# Reading an antibody interface with an NlpC/P60 protein

The starting design is an antibody Fv set against an NlpC/P60 domain-containing protein from Enterobacteriaceae.

Target sequence: MEWNKEAAIRLINARAGTRSQHACARYTREAIAAGGIRLDTTNLAKNYGSLLERAGFVKLWPGETILEGDVIVIQGITANEAGHMAMFNGSFWVSDFRQSKDIYPGPGYRKARPAYQIYRMK

Starting design: VH: QVQLQQSGPGLVKPSQTLSLTCTVAGGSIINDDYIWSWIRQPAGKGLEWIGRIAYRGDTSYNPSLKSRVTISVDTSKNQFSLRLSSVTAEDTAVYYCARFRRSSSGSYVGADVWGKGTTVTVSS VL: AIRMTQSPSSLSASVGDRVTITCQASQDISDDVNWYQQKPGKAPKLLIYVASKLHTGVPSRFSGSGFGTDFTFTISSLQPEDIATYYCQQMMGEGVTFGQGTKLEIK

Backbone model:
């Protein structure tokens, strides 16, 4: 089926809270489903990269310009081994909450700067 | 089948700009699944990625070199180029151009084609 | 920046030996590891990508494994033409880094 990134973005924007609810992977996966793409599930956000690829998303090159509908997968840090997943809405990265600063969802992530990969449906 | 042909001077004076060119032979530089990179290797040492360019012009650079590096592409000549400004003896190395490829499934395959290298000496 | 640390820095082995080289990433990079062979005076050559997949034309004696931070490269039966320096490499997120290399010699 065709990817409807506008539908995905509408859902993730509408559901985002003001702070983390520890549900970033679920919210992002459900937004992708609203866009017409059903992902398999895994326990930890950091492990979604291969599931995104199997669903037709491709890795962006390092430093490639980010566009709305892009999905980031961030590896874990000591304080949060699950990692993080979010969708870019054109201005902000959004999951179960809207990130106000950058790709990293909080101060612990910004200090540690774990590895990440950005994906795009082609 | 695809080959990368390097050109440029092997001797550069300190404070000058190193300029190298890589020509893609046997294939097209225009491809959404490739990026075109520069990598260097000082004698007896490891490989250091300098940066890369996509054929549309989008670039990414090693943060340690970013202030001195410019990579450009000329699709009409099937070429991409490196300029490294304000060189010192620490920039003496073999310089490689390389093609990085992404598979049809979207995974990175890595640098699957390399130029033969250009030995660049920075000497006063 | 993500550092890639290889072990050992050098090793000597006999023809027919099993050779193992390891690479440790400073951060979890899932399976985004490539392995290259570089013979003296030559450009590097891609052997393995996505931690474990053989690049086209690479002999089956070469293999790779790993996930997360710890990766292993193996030559099942060392041949004389395998004298080279081997590099691991990652490109997850913020650019490309290589391991420092492992120089392999024949006893």

H: and L: mark the antibody's heavy and light chains, each numbered sequentially rather than by an antibody scheme. Residues without a prefix belong to the target. Every structure and shift in binding here is computed, not measured.

The heavy chain gathers around the target's V58 to P62 stretch, while the light chain mainly covers Q75 and R113 to Q117. Each variant is compared with its parent, the best design so far.

## 1. L:M92

Suppose we change M to L at position L:92. What happens to binding? It is predicted to fall sharply.

In CDR-L3, the methionine rests against Q75, A115, Y116 and Q117. With leucine, no reliable pose emerges. Both are hydrophobic, but the shorter, branched leucine may fit this surface less well. The parent stays.

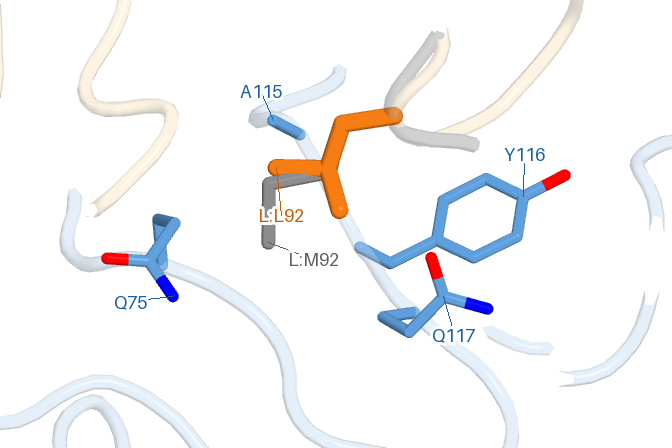
M to L at L:92 beside Q75, A115, Y116 and Q117, with the old side chain gray, the new one orange and target residues blue. Throughout, dashed lines are the polar contacts of just the one model drawn; some don't hold up in repeat predictions, and the text doesn't count them.

## 2. L:S30 and L:D32

Do S to D at position L:30 and D to N at position L:32 cost us anything? No, predicted binding improves.

Both lie in CDR-L1. The serine has no steady contact, and the aspartate replacing it only brushes K46 and Q75. L:N32 trades a salt bridge with K59 for a hydrogen bond, so that lysine can evidently accept a neutral partner. Neither change can be credited alone, and both carry forward.

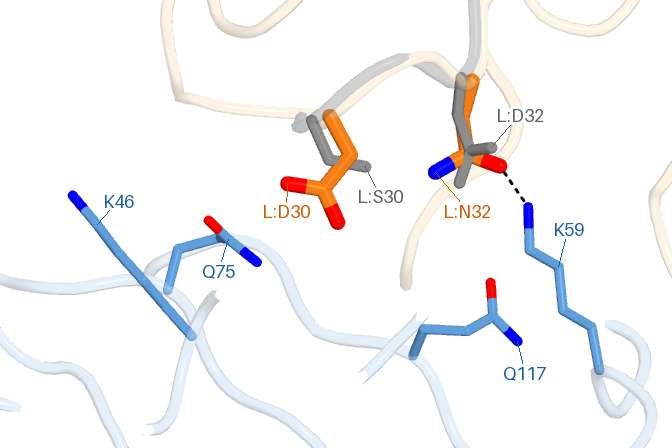
S to D at L:30 and D to N at L:32, with K46, K59, Q75 and Q117.

## 3. H:G106

Would G to F at position H:106 disrupt binding? Yes, severely, according to the prediction.

This CDR-H3 glycine makes a backbone-to-backbone hydrogen bond with K59. Phenylalanine leaves the complex without a dependable pose. Such a close approach may need glycine's small size or backbone freedom, and we keep it.

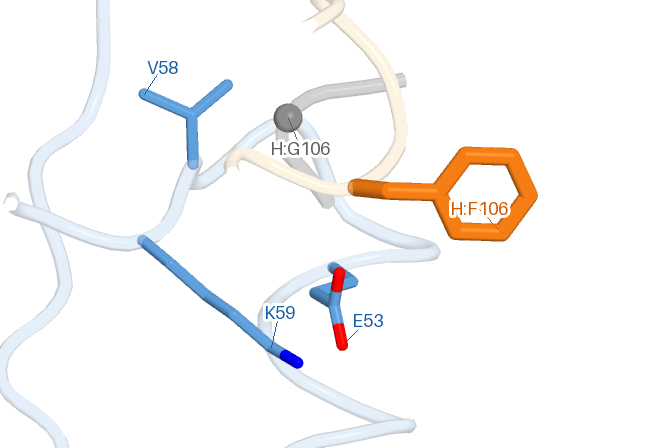
G to F at H:106, with E53, V58 and K59.

## 4. H:G106 and L:G95

Is a variant with G to S at position H:106 and G to T at position L:95 a downgrade? Yes, a large one in the model.

H:S106 loses the K59 bond and only grazes E53. In CDR-L3, L:T95 skims P62 as glycine did, while L:I2 loses A115. Even a small side chain may upset H:106, though the threonine could share the blame. Neither is kept.

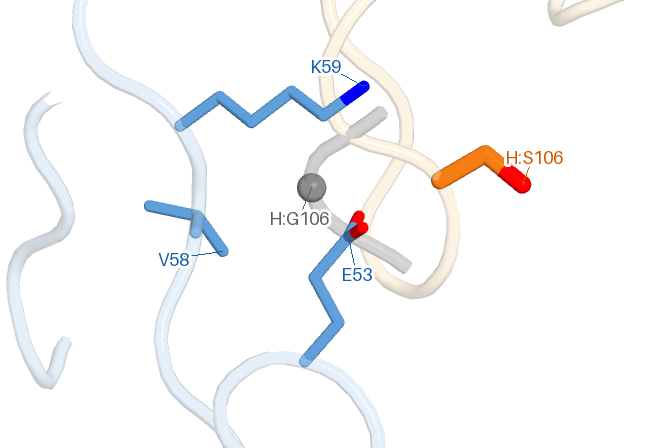
G to S at H:106, with E53, V58 and K59.

## 5. H:R102

Does binding survive R to I at position H:102 intact? No, it is predicted to weaken greatly.

In the parent, this CDR-H3 arginine lies against W61, hydrogen-bonds to the K59 backbone and forms a salt bridge with E64. Isoleucine yields no trustworthy pose, plausibly because it lacks both reach and a polar tip. Arginine stays.

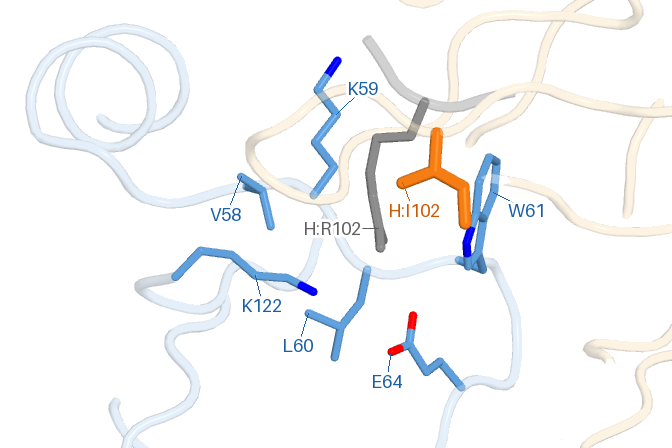
R to I at H:102, laid onto the parent's pose, with V58, K59, L60, W61, E64 and K122.

## 6. H:Y108

What happens if we change Y to F at position H:108? Predicted binding increases.

This CDR-H3 tyrosine contacts K59, W61 and Q117, with hydrogen bonds to Q117 and the L60 backbone. Phenylalanine gives up those bonds but nestles against all four residues, and H:R102 picks up V58. The ring seems to matter more than the hydroxyl, whose bonds may not repay the cost of shedding water. This variant becomes the parent.

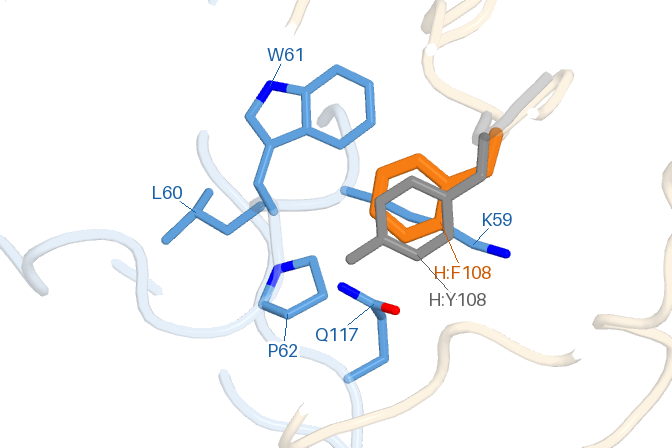
Y to F at H:108, with K59, L60, W61, P62 and Q117.

## 7. H:R52

Does R to H at position H:52 cost any binding? No, the model predicts a gain.

Histidine keeps this CDR-H2 position's hydrogen bond to the P62 backbone and adds packing against the proline. Meanwhile, H:D58 gains contact with E64 and hydrogen bonds to T65. The compact ring may let the loop settle closer. We carry it forward.

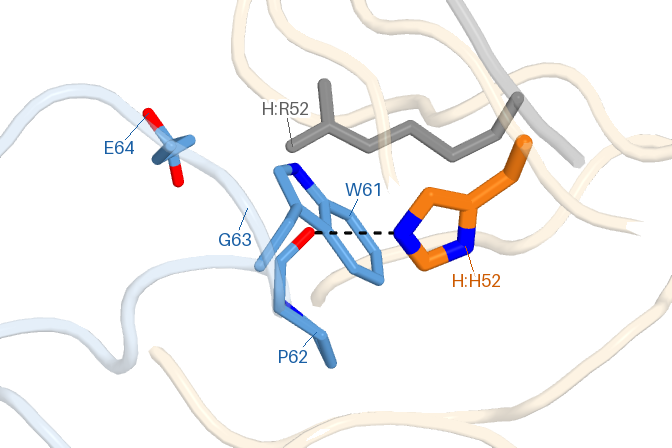
R to H at H:52, with W61, P62, G63 and E64.

## 8. H:I35

Would I to R at position H:35 disrupt binding? Yes, predicted binding declines.

In CDR-H1, arginine touches W61 as isoleucine does and adds a salt bridge with E64. However, H:D58 loses its contact with E64 and its backbone bond and packing with T65. The new charge pair apparently fails to pay for the contacts it displaces, so isoleucine stays.

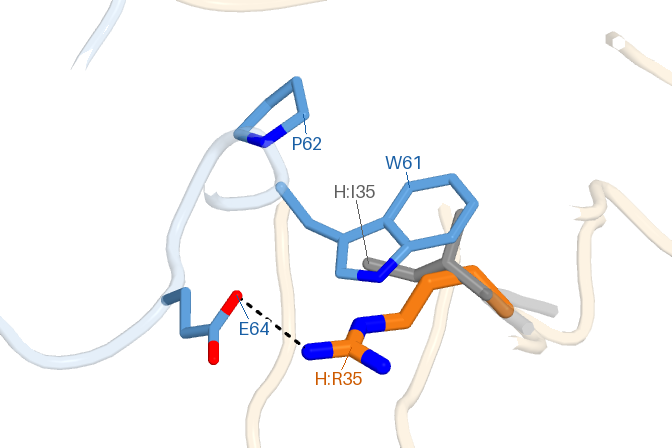
I to R at H:35, with W61, P62 and E64.

## 9. H:I35 and H:F108

Should I to A at position H:35 with F to P at position H:108 count as a downgrade? Yes, the predicted loss is large.

Both smaller residues still touch W61, but H:P108 loses L60 and Q117. H:G106 loses its K59 bond and H:R102 loses V58, although L:M92 gains Q117. Proline may distort CDR-H3, but its effect cannot be separated from alanine's. Both are dropped.

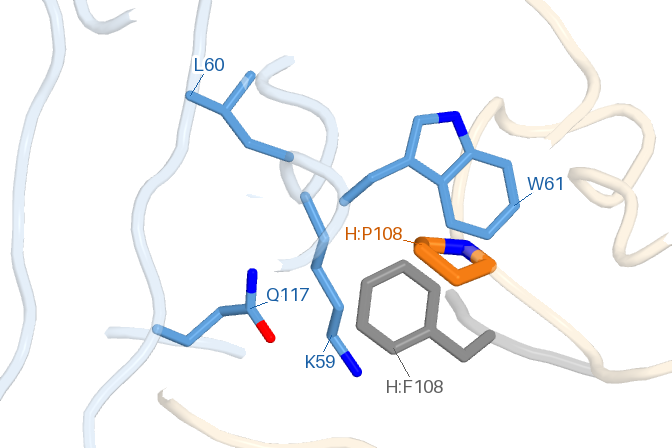
F to P at H:108, with K59, L60, W61 and Q117.

## 10. H:Y34

Does binding survive Y to V at position H:34? Yes, it is predicted to stay about the same.

Tyrosine and valine both make only glancing contact with W61, so this CDR-H1 ring probably contributes little. The parent remains.

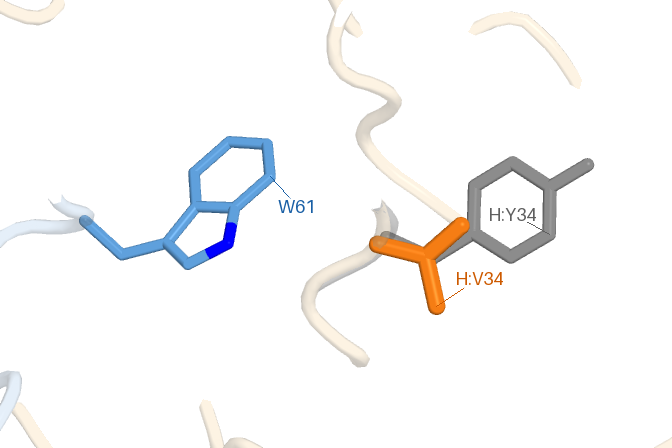
Y to V at H:34, with W61.

## 11. H:Y34

And what happens with Y to K at position H:34? Predicted binding stays put.

Lysine also just skims W61. Aromatic, branched and charged side chains fare alike, suggesting a position at the interface's edge. We keep tyrosine.

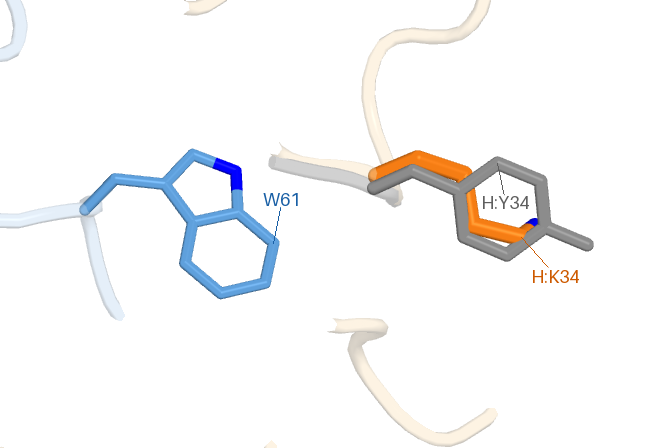
Y to K at H:34, with W61.

## 12. H:R102 and L:D30

Do R to K at position H:102 and D to Q at position L:30 cost anything? No, computed binding roughly holds.

Lysine retains the K59 backbone bond and W61 contact. It loses V58 and the E64 salt bridge, but also arginine's close approach to the like-charged K122. L:Q30 hydrogen-bonds to N47 and Q75, whereas aspartate only brushed the target. Gains and losses may cancel, and the parent stays.

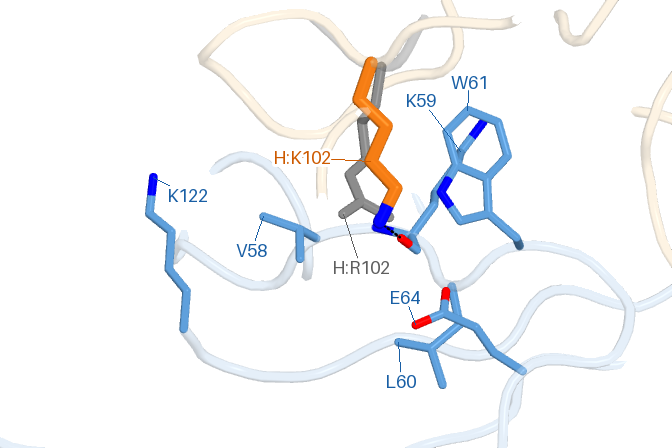
R to K at H:102, with V58, K59, L60, W61, E64 and K122.

## 13. H:D32

Would D to S at position H:32 disrupt binding? No, it looks essentially undisturbed in the model.

This CDR-H1 aspartate lightly touches W61 and K122. With serine, the backbone here hydrogen-bonds to W61, but an extra bond need not bring a net gain. The parent is retained.

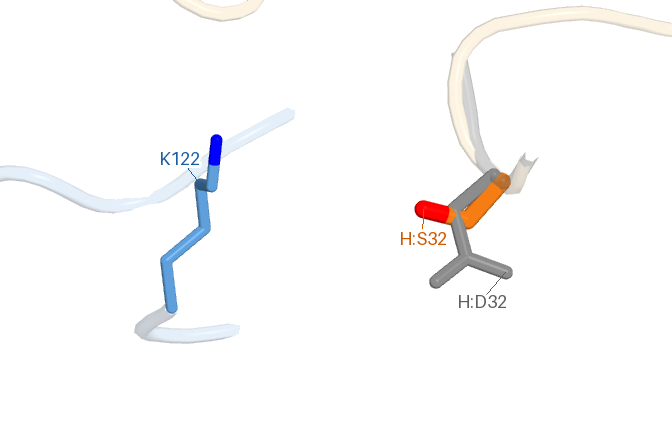
D to S at H:32, with K122.

## 14. L:D28 and L:M91

Is D to Q at position L:28 with M to F at position L:91 a downgrade? Yes, binding is predicted to be weaker.

In CDR-L1, L:Q28 keeps Q75 but forfeits the salt bridge with K46. In CDR-L3, L:F91 gives up methionine's packing on W61 and P62 and merely grazes Q117. L:Q27 also loses its bond to the R113 backbone. Either change could be responsible, and neither is kept.

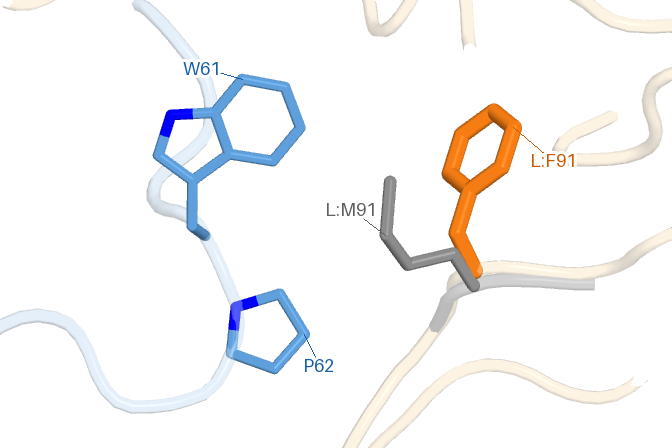
M to F at L:91, with W61 and P62.

## 15. H:G106 and L:M92

Does binding come through G to N at position H:106 and M to Y at position L:92 intact? No, the prediction is that it weakens.

H:N106 exchanges the K59 bond for one to the F57 backbone and contact with V58. L:Y92 keeps A115 and Y116, hydrogen-bonds to Q75 and reaches Q117, which H:F108 loses. Bulk alone thus seems not to explain leucine's earlier result at L:92. The cause of this decline cannot be assigned, and the parent stays.

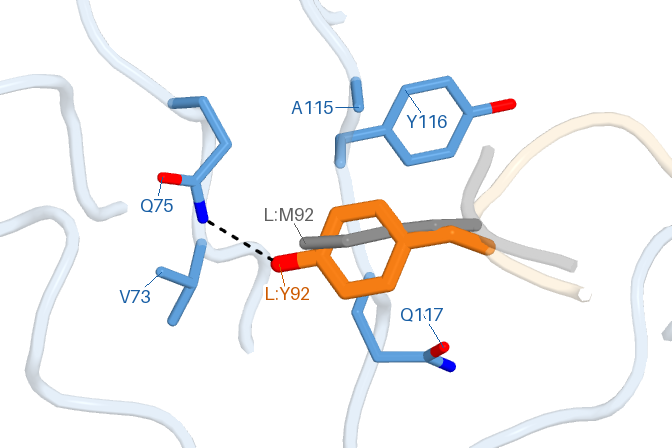
M to Y at L:92, with V73, Q75, A115, Y116 and Q117.

## What the target wants

The best design is variant 7, combining L:D30, L:N32, H:F108 and H:H52. It has a confidently modelled interface and is predicted to bind far better than the start.

Final design: VH: QVQLQQSGPGLVKPSQTLSLTCTVAGGSIINDDYIWSWIRQPAGKGLEWIGHIAYRGDTSYNPSLKSRVTISVDTSKNQFSLRLSSVTAEDTAVYYCARFRRSSSGSFVGADVWGKGTTVTVSS VL: AIRMTQSPSSLSASVGDRVTITCQASQDIDDNVNWYQQKPGKAPKLLIYVASKLHTGVPSRFSGSGFGTDFTFTISSLQPEDIATYYCQQMMGEGVTFGQGTKLEIK

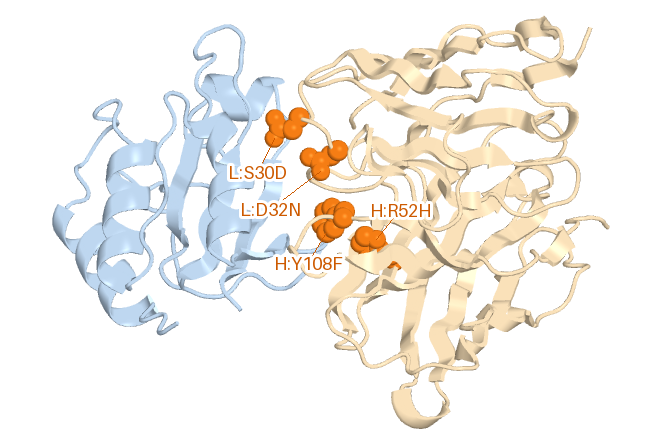
The final complex, with the target pale blue, the binder pale orange and side chains that differ from the start as orange spheres.

The predictions favor nonpolar packing around W61, supplied by H:I35, H:F100, H:F108 and L:M91, with phenylalanine preferred to tyrosine at H:108. For the K59 backbone, they favor glycine at H:106 and a long, positive side chain at H:102. Histidine suits P62 at H:52, with H:D58 reaching T65.

On the light chain, they favor methionine at L:92 against Q75, A115 and Y116, and the pairing of L:D30 with L:N32. The model also retains salt bridges from L:D28 to K46 and L:E94 to R113. H:32 and H:34 appear tolerant.

They argue against leucine at L:92, isoleucine at H:102, arginine at H:35 and replacing H:G106. Proline at H:108 and phenylalanine at L:91 are also suspect, though seen only alongside other changes.